# Nanobody design against a small ubiquitin-related modifier

The target was the small ubiquitin-related modifier from Glomeraceae, possibly one domain of the full protein.

Target sequence: MAFDDQSSSQIIRTDAVDPFISLRVIGNDRNEMTFRVKKTKPLQKLMEIYSERNGLSIGTLRFLYDGFRIKNDDTPESLEMENGDAIDVMVEQTGGGF

Starting nanobody, numbered sequentially along the chain: QVQLQESGGGLVQPGGSLRLSCAASGSISSNSLMGWYRQTPGNQRELVATILNGDIELYADSLKGRFTISRENAENTVYLQMNSLKPEDTAIYYCKYVELLSSGNSLQYWGQGTQVTVSS

In silico complex, binder last:
């Protein structure tokens, strides 16, 4: 049976799921930055951007969610992150780069 | 290799809105940030917002959601929508393009700036 409701153009309310989530990234220096990221994208790019802004190699930083290290291929979706969640950034405490 | 053209600055009353535009031309990288910084006299340039390819947005915490960055993918143009403007938002706003290199370094390009004035 064909649709009976194709008779007019209508303003279609967009109920599309917001593909973005807001994450707070908190460094040791109390510097807090808010990222809005797509839920399906790897967090590697977030970590790269944060590292570039701080003038540090990504390998000298650890990004933690709920106490666990975030891996390059993790996504907000795969980690079941919620809007407003925090990522803690820690710097390796070796004598090399600081 | 990248040229930036800002527009949209001007004079606005407190509580008003402005939309800044920055068009990038030249050799545009798929691994690049485009964003906005602002500078008041006697201060260093501070981050306002930056965006990677429409997938990741980064905002300075001090903005508290009053500003929204967006990017037109096909036109290499970034926009900053500024709402609820306050006199403290008065500054020169600079577009910045950052290409992230595989070495971990970056290439940075700046626009000439556009003045935003919020008169009390």
């Amino acid at each position: 049976m064909a649709f009976d409701d194709q008779s007019s153009s209508q303003i279609i309310r967009t109920d599309a799921v917001d593909p973005f989530i807001s994450l707070r990234v908190i460094g040791n220096d109390r510097n807090e930055m808010t990222f809005r990221v797509k839920k399906t994208k790897p967090l590697q790019k977030l970590m790269e951007i944060y590292s570039e802004r701080n003038g540090l190699s990504i390998g000298t930083l650890r990004f933690l969610y709920d106490g666990f290290r975030i891996k390059n291929d993790d996504t907000p979706e795969s980690l079941e992150m919620e809007n407003g969640d925090a990522i803690d950034v820690m710097v390796e405490q070796t004598g090399g780069g600081f | 290799q990248v040229q930036l053209q800002e527009s949209g600055g001007g004079l606005v009353q407190p509580g008003g809105s402005l939309r800044l535009s920055c068009a990038a031309s030249g050799s545009i990288s798929s691994n690049s940030l485009m964003g906005w910084y602002r500078q008041t006299p006697g201060n260093q340039r501070e981050l306002v917002a930056t965006i990677l390819n429409g997938d990741i947005e980064l905002y300075a915490d001090s903005l508290k959601g009053r500003f929204t960055i967006s990017r037109e993918n096909a036109e290499n143009t970034v926009y900053l929508q500024m709402n609820s403007l306050k006199p403290e938002d008065t500054a020169i706003y600079y577009c910045k393009y950052v290409e992230l290199l595989s070495s971990g370094n970056s290439l940075q390009y700046w626009g000439q700036g556009t003045q935003v004035t919020v008169s009390s």

All structures and binding outcomes here were predicted by a model, and none was measured experimentally.

## 1. Ile56 to Val

Changing Ile56 to Val in the binder's CDR2 gave a design far inferior by the score to the starting template. Isoleucine had nestled against target Phe35, Val37, Lys45 and Ile49, between a strand and a helix. The valine variant could not be docked with confidence, suggesting that one carbon fewer left this largely hydrophobic pocket underfilled.

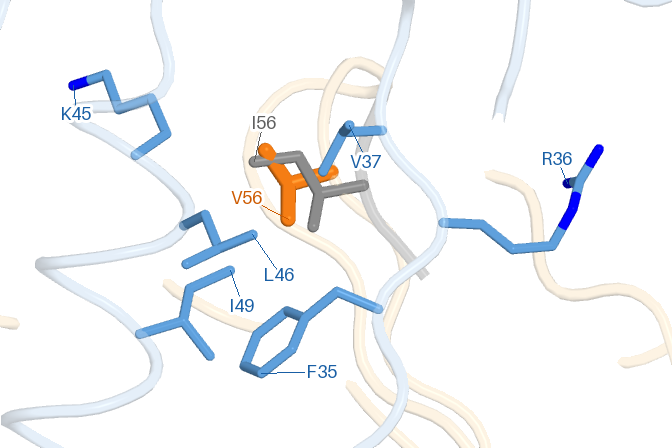
Ile56 to Val, with the old side chain gray, the new one orange, and target residues including Phe35, Val37 and Ile49 blue. Dashes in these pictures mark polar contacts in a single prediction; some don't hold up in repeat predictions, and the text doesn't count them.

## 2. Leu101 to Phe

Leu101 to Phe, in CDR3, was superior by the score and became the template. Leucine had made no lasting contact, whereas phenylalanine grazed target Glu48, and binder Gln108 gained a hydrogen bond to target Glu52. The ring may have settled the loop against the helix, though so light a touch explained little.

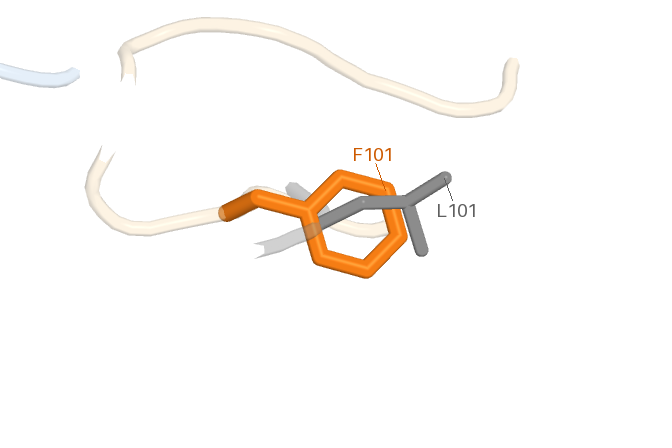
Leu101 to Phe, with no target residue near enough to be drawn.

## 3. Ser106 to Glu

By the score, Ser106 to Glu in CDR3 was far inferior. Serine had rested against target Glu52 and hydrogen-bonded to it, but glutamate held no stable contact. Binder Gln108 also lost its bond to that residue, and binder Leu58 left target Arg53. Repulsion between the two carboxylates probably displaced the loop.

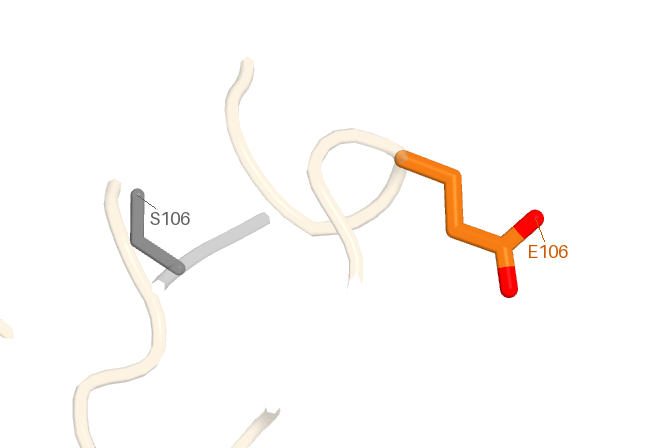
Ser106 to Glu, with the old binder overlaid on the new pose and no target residue close enough to show.

## 4. Leu52 to Pro

Replacing Leu52 with Pro in CDR2 proved far inferior by the score. Leucine had lain against target Lys45 and Ile49, and with proline no reliable pose emerged. Proline restricts the backbone and lacks an amide hydrogen, so it may have distorted the loop leading into the binder's main contact strand.

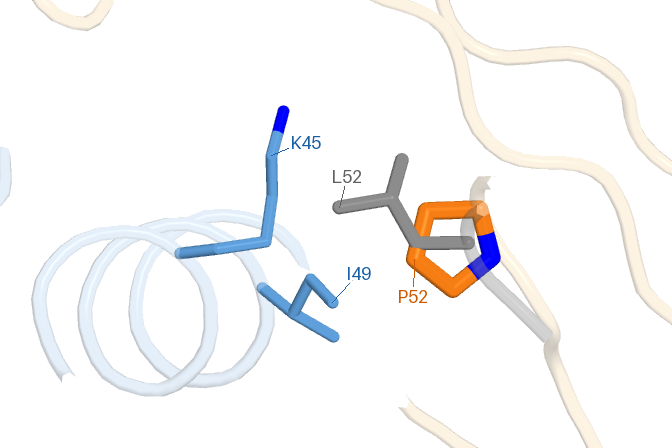
Leu52 to Pro, beside target Lys45 and Ile49.

## 5. Asp55 to Glu

The CDR2 edit Asp55 to Glu was far inferior to the template by the score. Aspartate had formed a backbone hydrogen bond and a salt bridge with target Lys38 while leaning on Lys41. Glutamate only brushed Lys38 and its surroundings, and binder Ser106 lost target Glu52. Since the charge was unchanged, the extra length probably upset the fit.

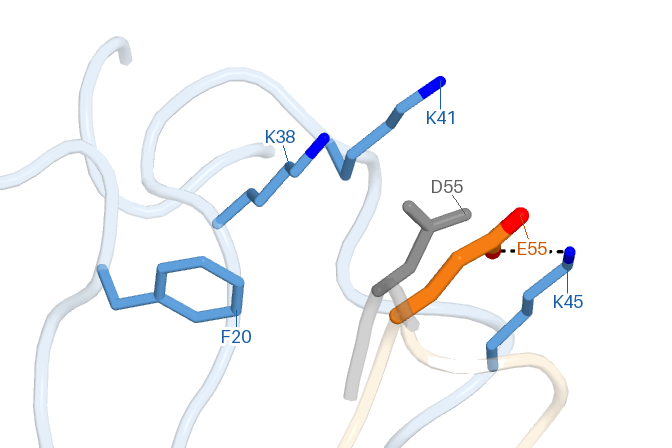
Asp55 to Glu, with target Phe20, Lys38, Lys41 and Lys45.

## 6. Glu57 to Asp

Shortening Glu57 to Asp in CDR2 left the design far inferior by the score. The backbone hydrogen bond and salt bridge with target Arg36 survived, but the packing against it did not, and binder Ser106 again lost target Glu52. Glutamate's additional methylene apparently let it lie along the arginine as well as pair with its charge.

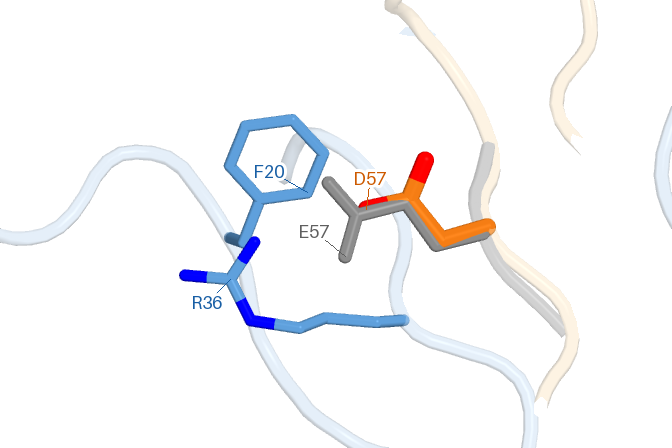
Glu57 to Asp, near target Phe20 and Arg36.

## 7. Leu52 to Asp

Leu52 to Asp produced a design far superior by the score, and it became the template. Leucine's packing on target Lys45 and Ile49 gave way to light contact with these and Lys41. Binder Asp55 gained a salt bridge to Lys41, and binder Ile56 now packed against that lysine too.

The gain came although binder Tyr37 and Ser106 lost their hydrogen bonds to target Arg53 and Glu52, respectively. A short acid plausibly suited this lysine-rich patch better than a hydrocarbon, even without a salt bridge of its own in this model.

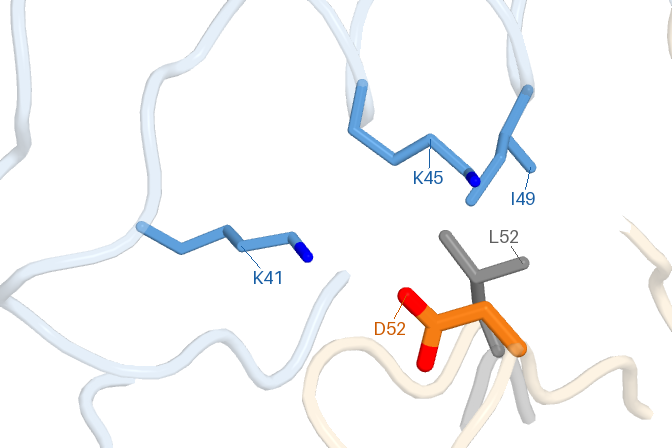
Leu52 to Asp, with target Lys41, Lys45 and Ile49.

## 8. Gly54 to Ser

With Gly54 changed to Ser in CDR2, the design was far inferior by the score. Glycine had skimmed target Phe20 and Lys38, while serine skimmed Lys45 instead. Binder Asp52 and Asn53 gained polar contacts with Lys45, but binder Asp55 lost its entire hold on Lys38. The turn may have needed a backbone shape that glycine adopts most easily.

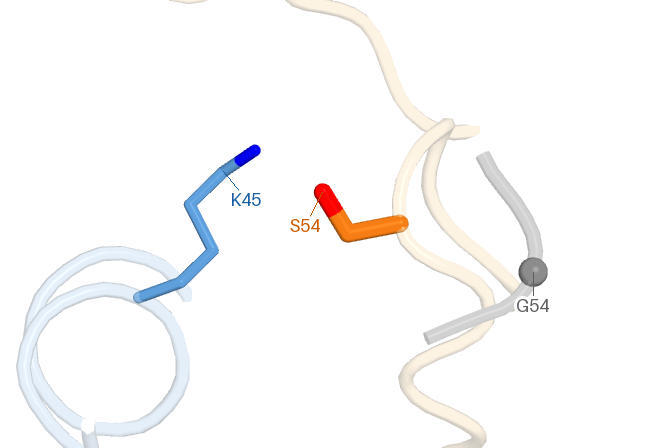
Gly54 to Ser beside target Lys45, with the old binder superimposed on the new pose.

## 9. Asp55 to Ala

Asp55 to Ala was inferior by the score. Alanine preserved the backbone bond to target Lys38 and the packing on Lys38 and Lys41, but could form neither salt bridge. Together with the glutamate result, this suggested that a short side chain maintained the geometry and a negative charge added to the predicted binding.

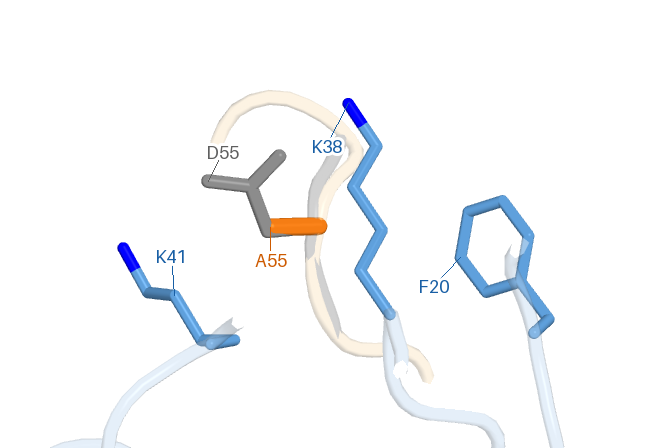
Asp55 to Ala, with target Phe20, Lys38 and Lys41.

## 10. Leu33 to Val

In CDR1, Leu33 to Val was about level with the template by the score and was not kept. Both side chains rested on target Ile49, so a smaller hydrophobic residue seemed sufficient. Binder Asp52 gained a salt bridge to target Lys45 and binder Ser106 regained target Glu52, with no evident net benefit.

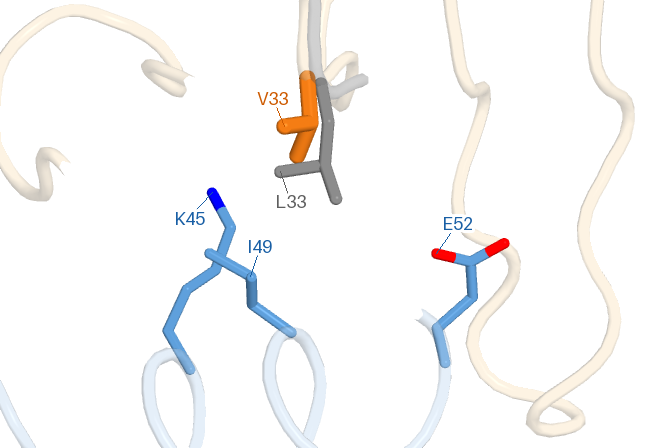
Leu33 to Val, facing target Lys45, Ile49 and Glu52.

## 11. Ile56 to Leu

Exchanging Ile56 for its isomer Leu was far inferior by the score. Both touched target Phe35, Val37, Lys41, Lys45, Leu46 and Ile49, so the contacts did not explain the drop. The pocket may have required both isoleucine's volume, which valine lacks, and its strand-favoring branch at the beta carbon, which leucine lacks.

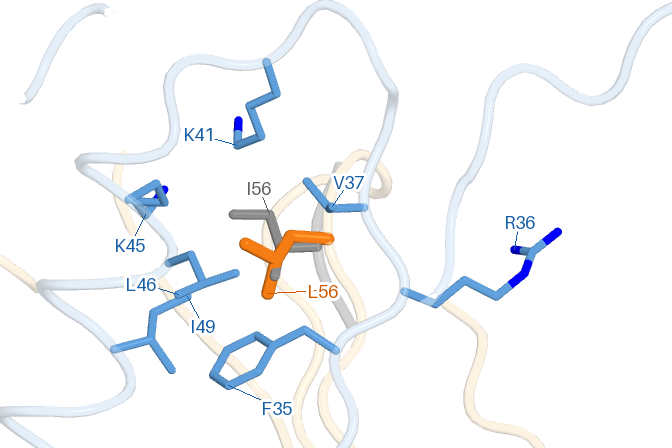
Ile56 to Leu, among target residues including Phe35, Val37, Leu46 and Ile49.

## 12. Asn31 to Gln

Lengthening Asn31 to Gln in CDR1 left the score essentially unchanged, and the template stayed. Either amide hydrogen-bonded to target Lys45, whose flexible side chain could presumably accommodate the difference in reach.

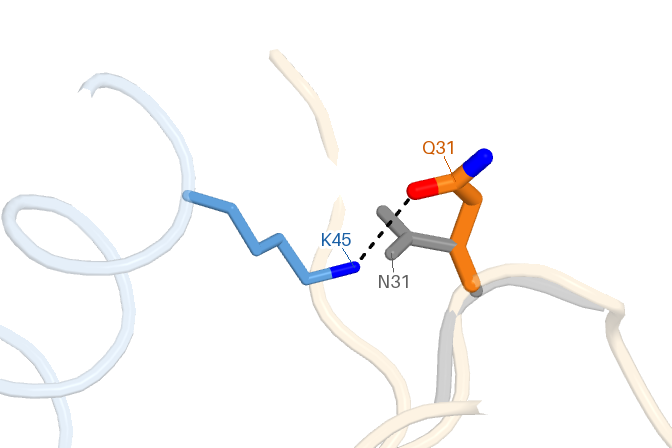
Asn31 to Gln, next to target Lys45.

## 13. Tyr59 to Glu

The score placed Tyr59 to Glu, in CDR2, far below the template. Tyrosine's backbone had hydrogen-bonded to that of target Thr34, whereas glutamate made only glancing contact. Binder Ile56 also lost target Lys41, and new polar contacts from binder Tyr37, Asp52 and Ser106 did not compensate. The aromatic side chain may have steadied the strand for backbone pairing.

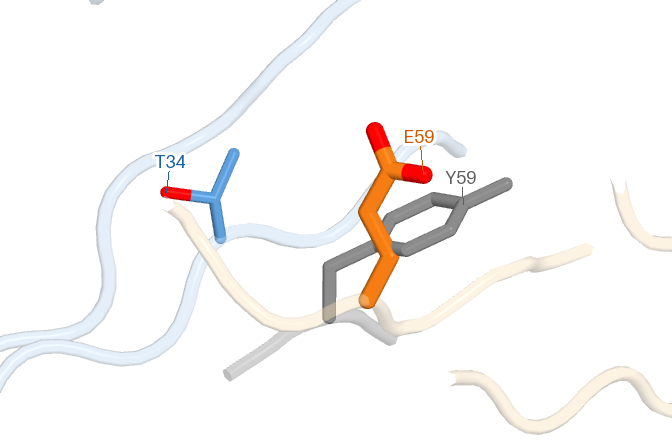
Tyr59 to Glu, beside target Thr34.

## 14. Leu58 to Ile

Leu58 to Ile, also in CDR2, came out inferior by the score. Isoleucine kept leucine's packing on target Met33 and Phe35 but missed Arg53. Binder Tyr37 and Asp52 gained polar contacts, while binder Asn31 lost target Lys45, and binder Asp55 and Ile56 loosened their hold on target Lys41. Leucine's more distant branch probably spanned this site better.

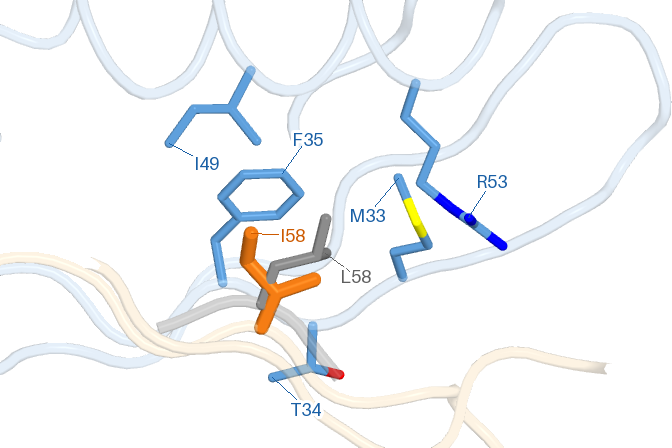
Leu58 to Ile, with target residues including Met33, Phe35 and Arg53.

## 15. Leu33 to Arg

Putting Arg in place of Leu33 made the design far inferior by the score. Arginine still lay against target Ile49, but binder Asn31 lost its bond to target Lys45, and binder Ile56 lost target Lys41 and Leu46. Unlike compact valine, a long positive side chain near Lys45 probably disturbed the neighboring contacts.

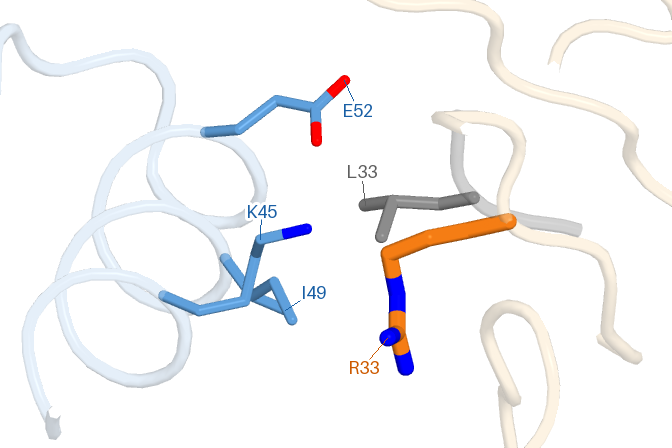
Leu33 to Arg, near target Lys45, Ile49 and Glu52.

## 16. Val98 to Asn

The CDR3 edit Val98 to Asn was superior by the score and was carried forward as the template. Valine had merely packed against target Glu52, while asparagine hydrogen-bonded to both Glu52 and Arg53. An amide can donate and accept hydrogen bonds, which likely suited this oppositely charged pair.

Binder Leu100 also gained packing on target Lys45 and Glu48, and binder Asp52 formed a salt bridge with Lys45. The hydrogen bonds from binder Asn31 and Gln108 were lost.

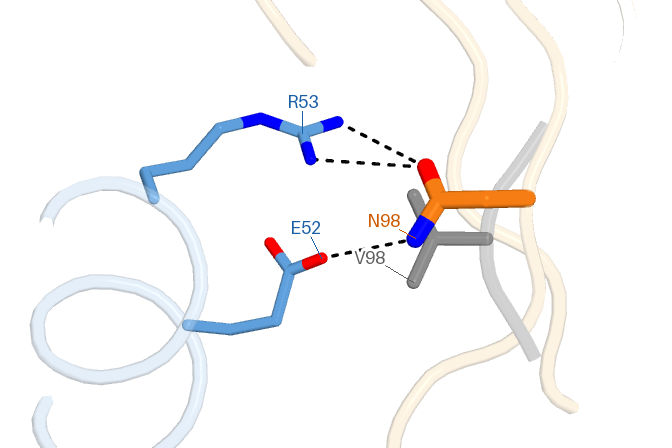
Val98 to Asn, with target Glu52 and Arg53.

## 17. Asn98 to Ser

Trimming Asn98 to Ser was inferior by the score. Both hydrogen bonds disappeared, leaving only a faint contact with target Glu52. Polarity alone seemed insufficient, as serine probably lacked the reach to bridge Glu52 and Arg53.

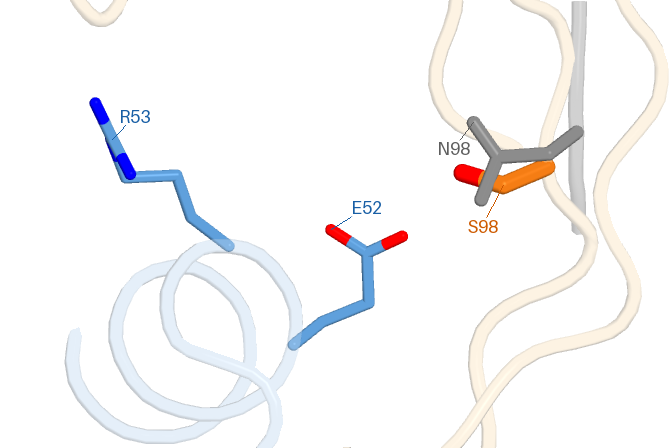
Asn98 to Ser, with target Glu52 and Arg53.

## 18. Leu58 to Arg

Leu58 to Arg yielded a variant far inferior by the score. Where leucine had packed on target Met33, Phe35 and Arg53, arginine left the model without a trustworthy placement. A positive charge on a hydrophobic patch, next to another arginine, was the likely cause.

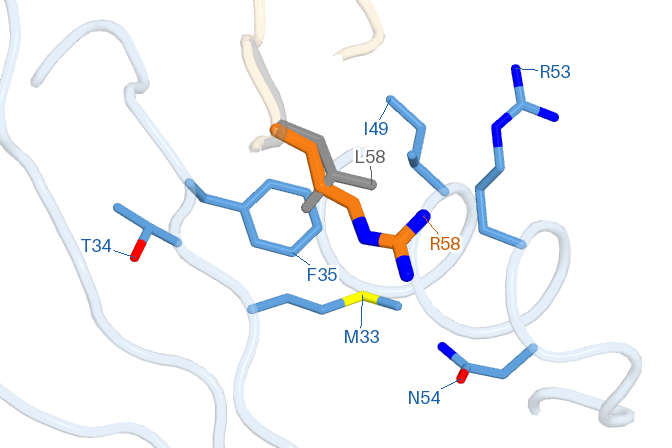
Leu58 to Arg, with the variant laid onto the earlier pose near target Met33, Phe35, Ile49 and Arg53.

## 19. Asp52 to Glu

Extending binder Asp52 to Glu was far inferior by the score. The salt bridge moved from target Lys45 to Lys41, and glutamate packed on Lys45 and Ile49. Binder Asn31 regained its bond to Lys45, but binder Leu100 lost its packing there. As at position 55, the longer acid apparently put the charge in a less suitable place.

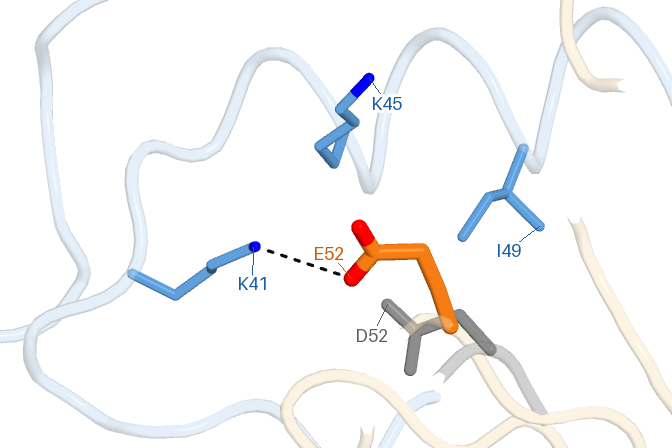
Binder Asp52 to Glu, with target Lys41, Lys45 and Ile49.

## What the predictions favored

The best design carried Leu101 to Phe, Leu52 to Asp and Val98 to Asn. It was far superior to the start by the score, with a confidently predicted interface.

Final sequence: QVQLQESGGGLVQPGGSLRLSCAASGSISSNSLMGWYRQTPGNQRELVATIDNGDIELYADSLKGRFTISRENAENTVYLQMNSLKPEDTAIYYCKYNELFSSGNSLQYWGQGTQVTVSS

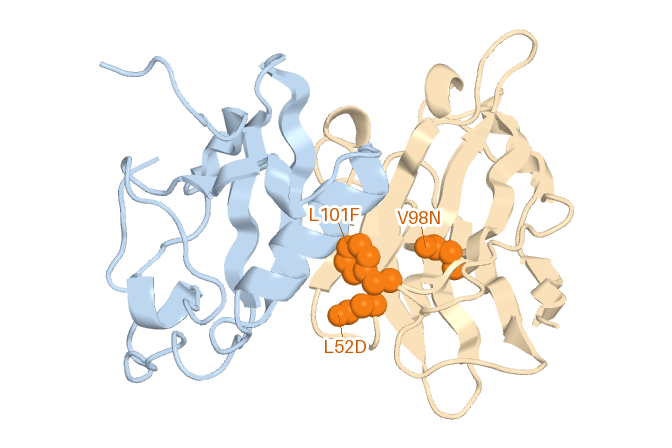
The final complex, with the target pale blue, the binder pale orange and the side chains that differ from the start as orange spheres.

CDR2 carried the modelled interface, with the backbones of binder residues 55, 57 and 59 pairing with target Lys38, Arg36 and Thr34. Along this stretch, the predictions favored Ile56 in the pocket between strand and helix, Leu58 over target Met33, Phe35 and Arg53, and Gly54 and Tyr59 as probable structural supports. They favored acids of particular lengths: binder Asp52 for target Lys45, Asp55 for Lys38 and Lys41, and Glu57 for Arg36.

Against the helix, the predictions favored an amide at binder position 98 to bridge target Glu52 and Arg53, with Leu100 and Phe101 packing nearby. CDR1 was more tolerant, accepting Asn or Gln at 31 and Leu or Val at 33.

The edits to avoid, by these predictions, were arginine at binder positions 33 or 58, glutamate at 59 or 106, and proline at 52. Even conservative swaps at 52 and from 55 to 58 lowered predicted binding, suggesting that this target needed the exact length and branching of a side chain as much as its charge or hydrophobicity.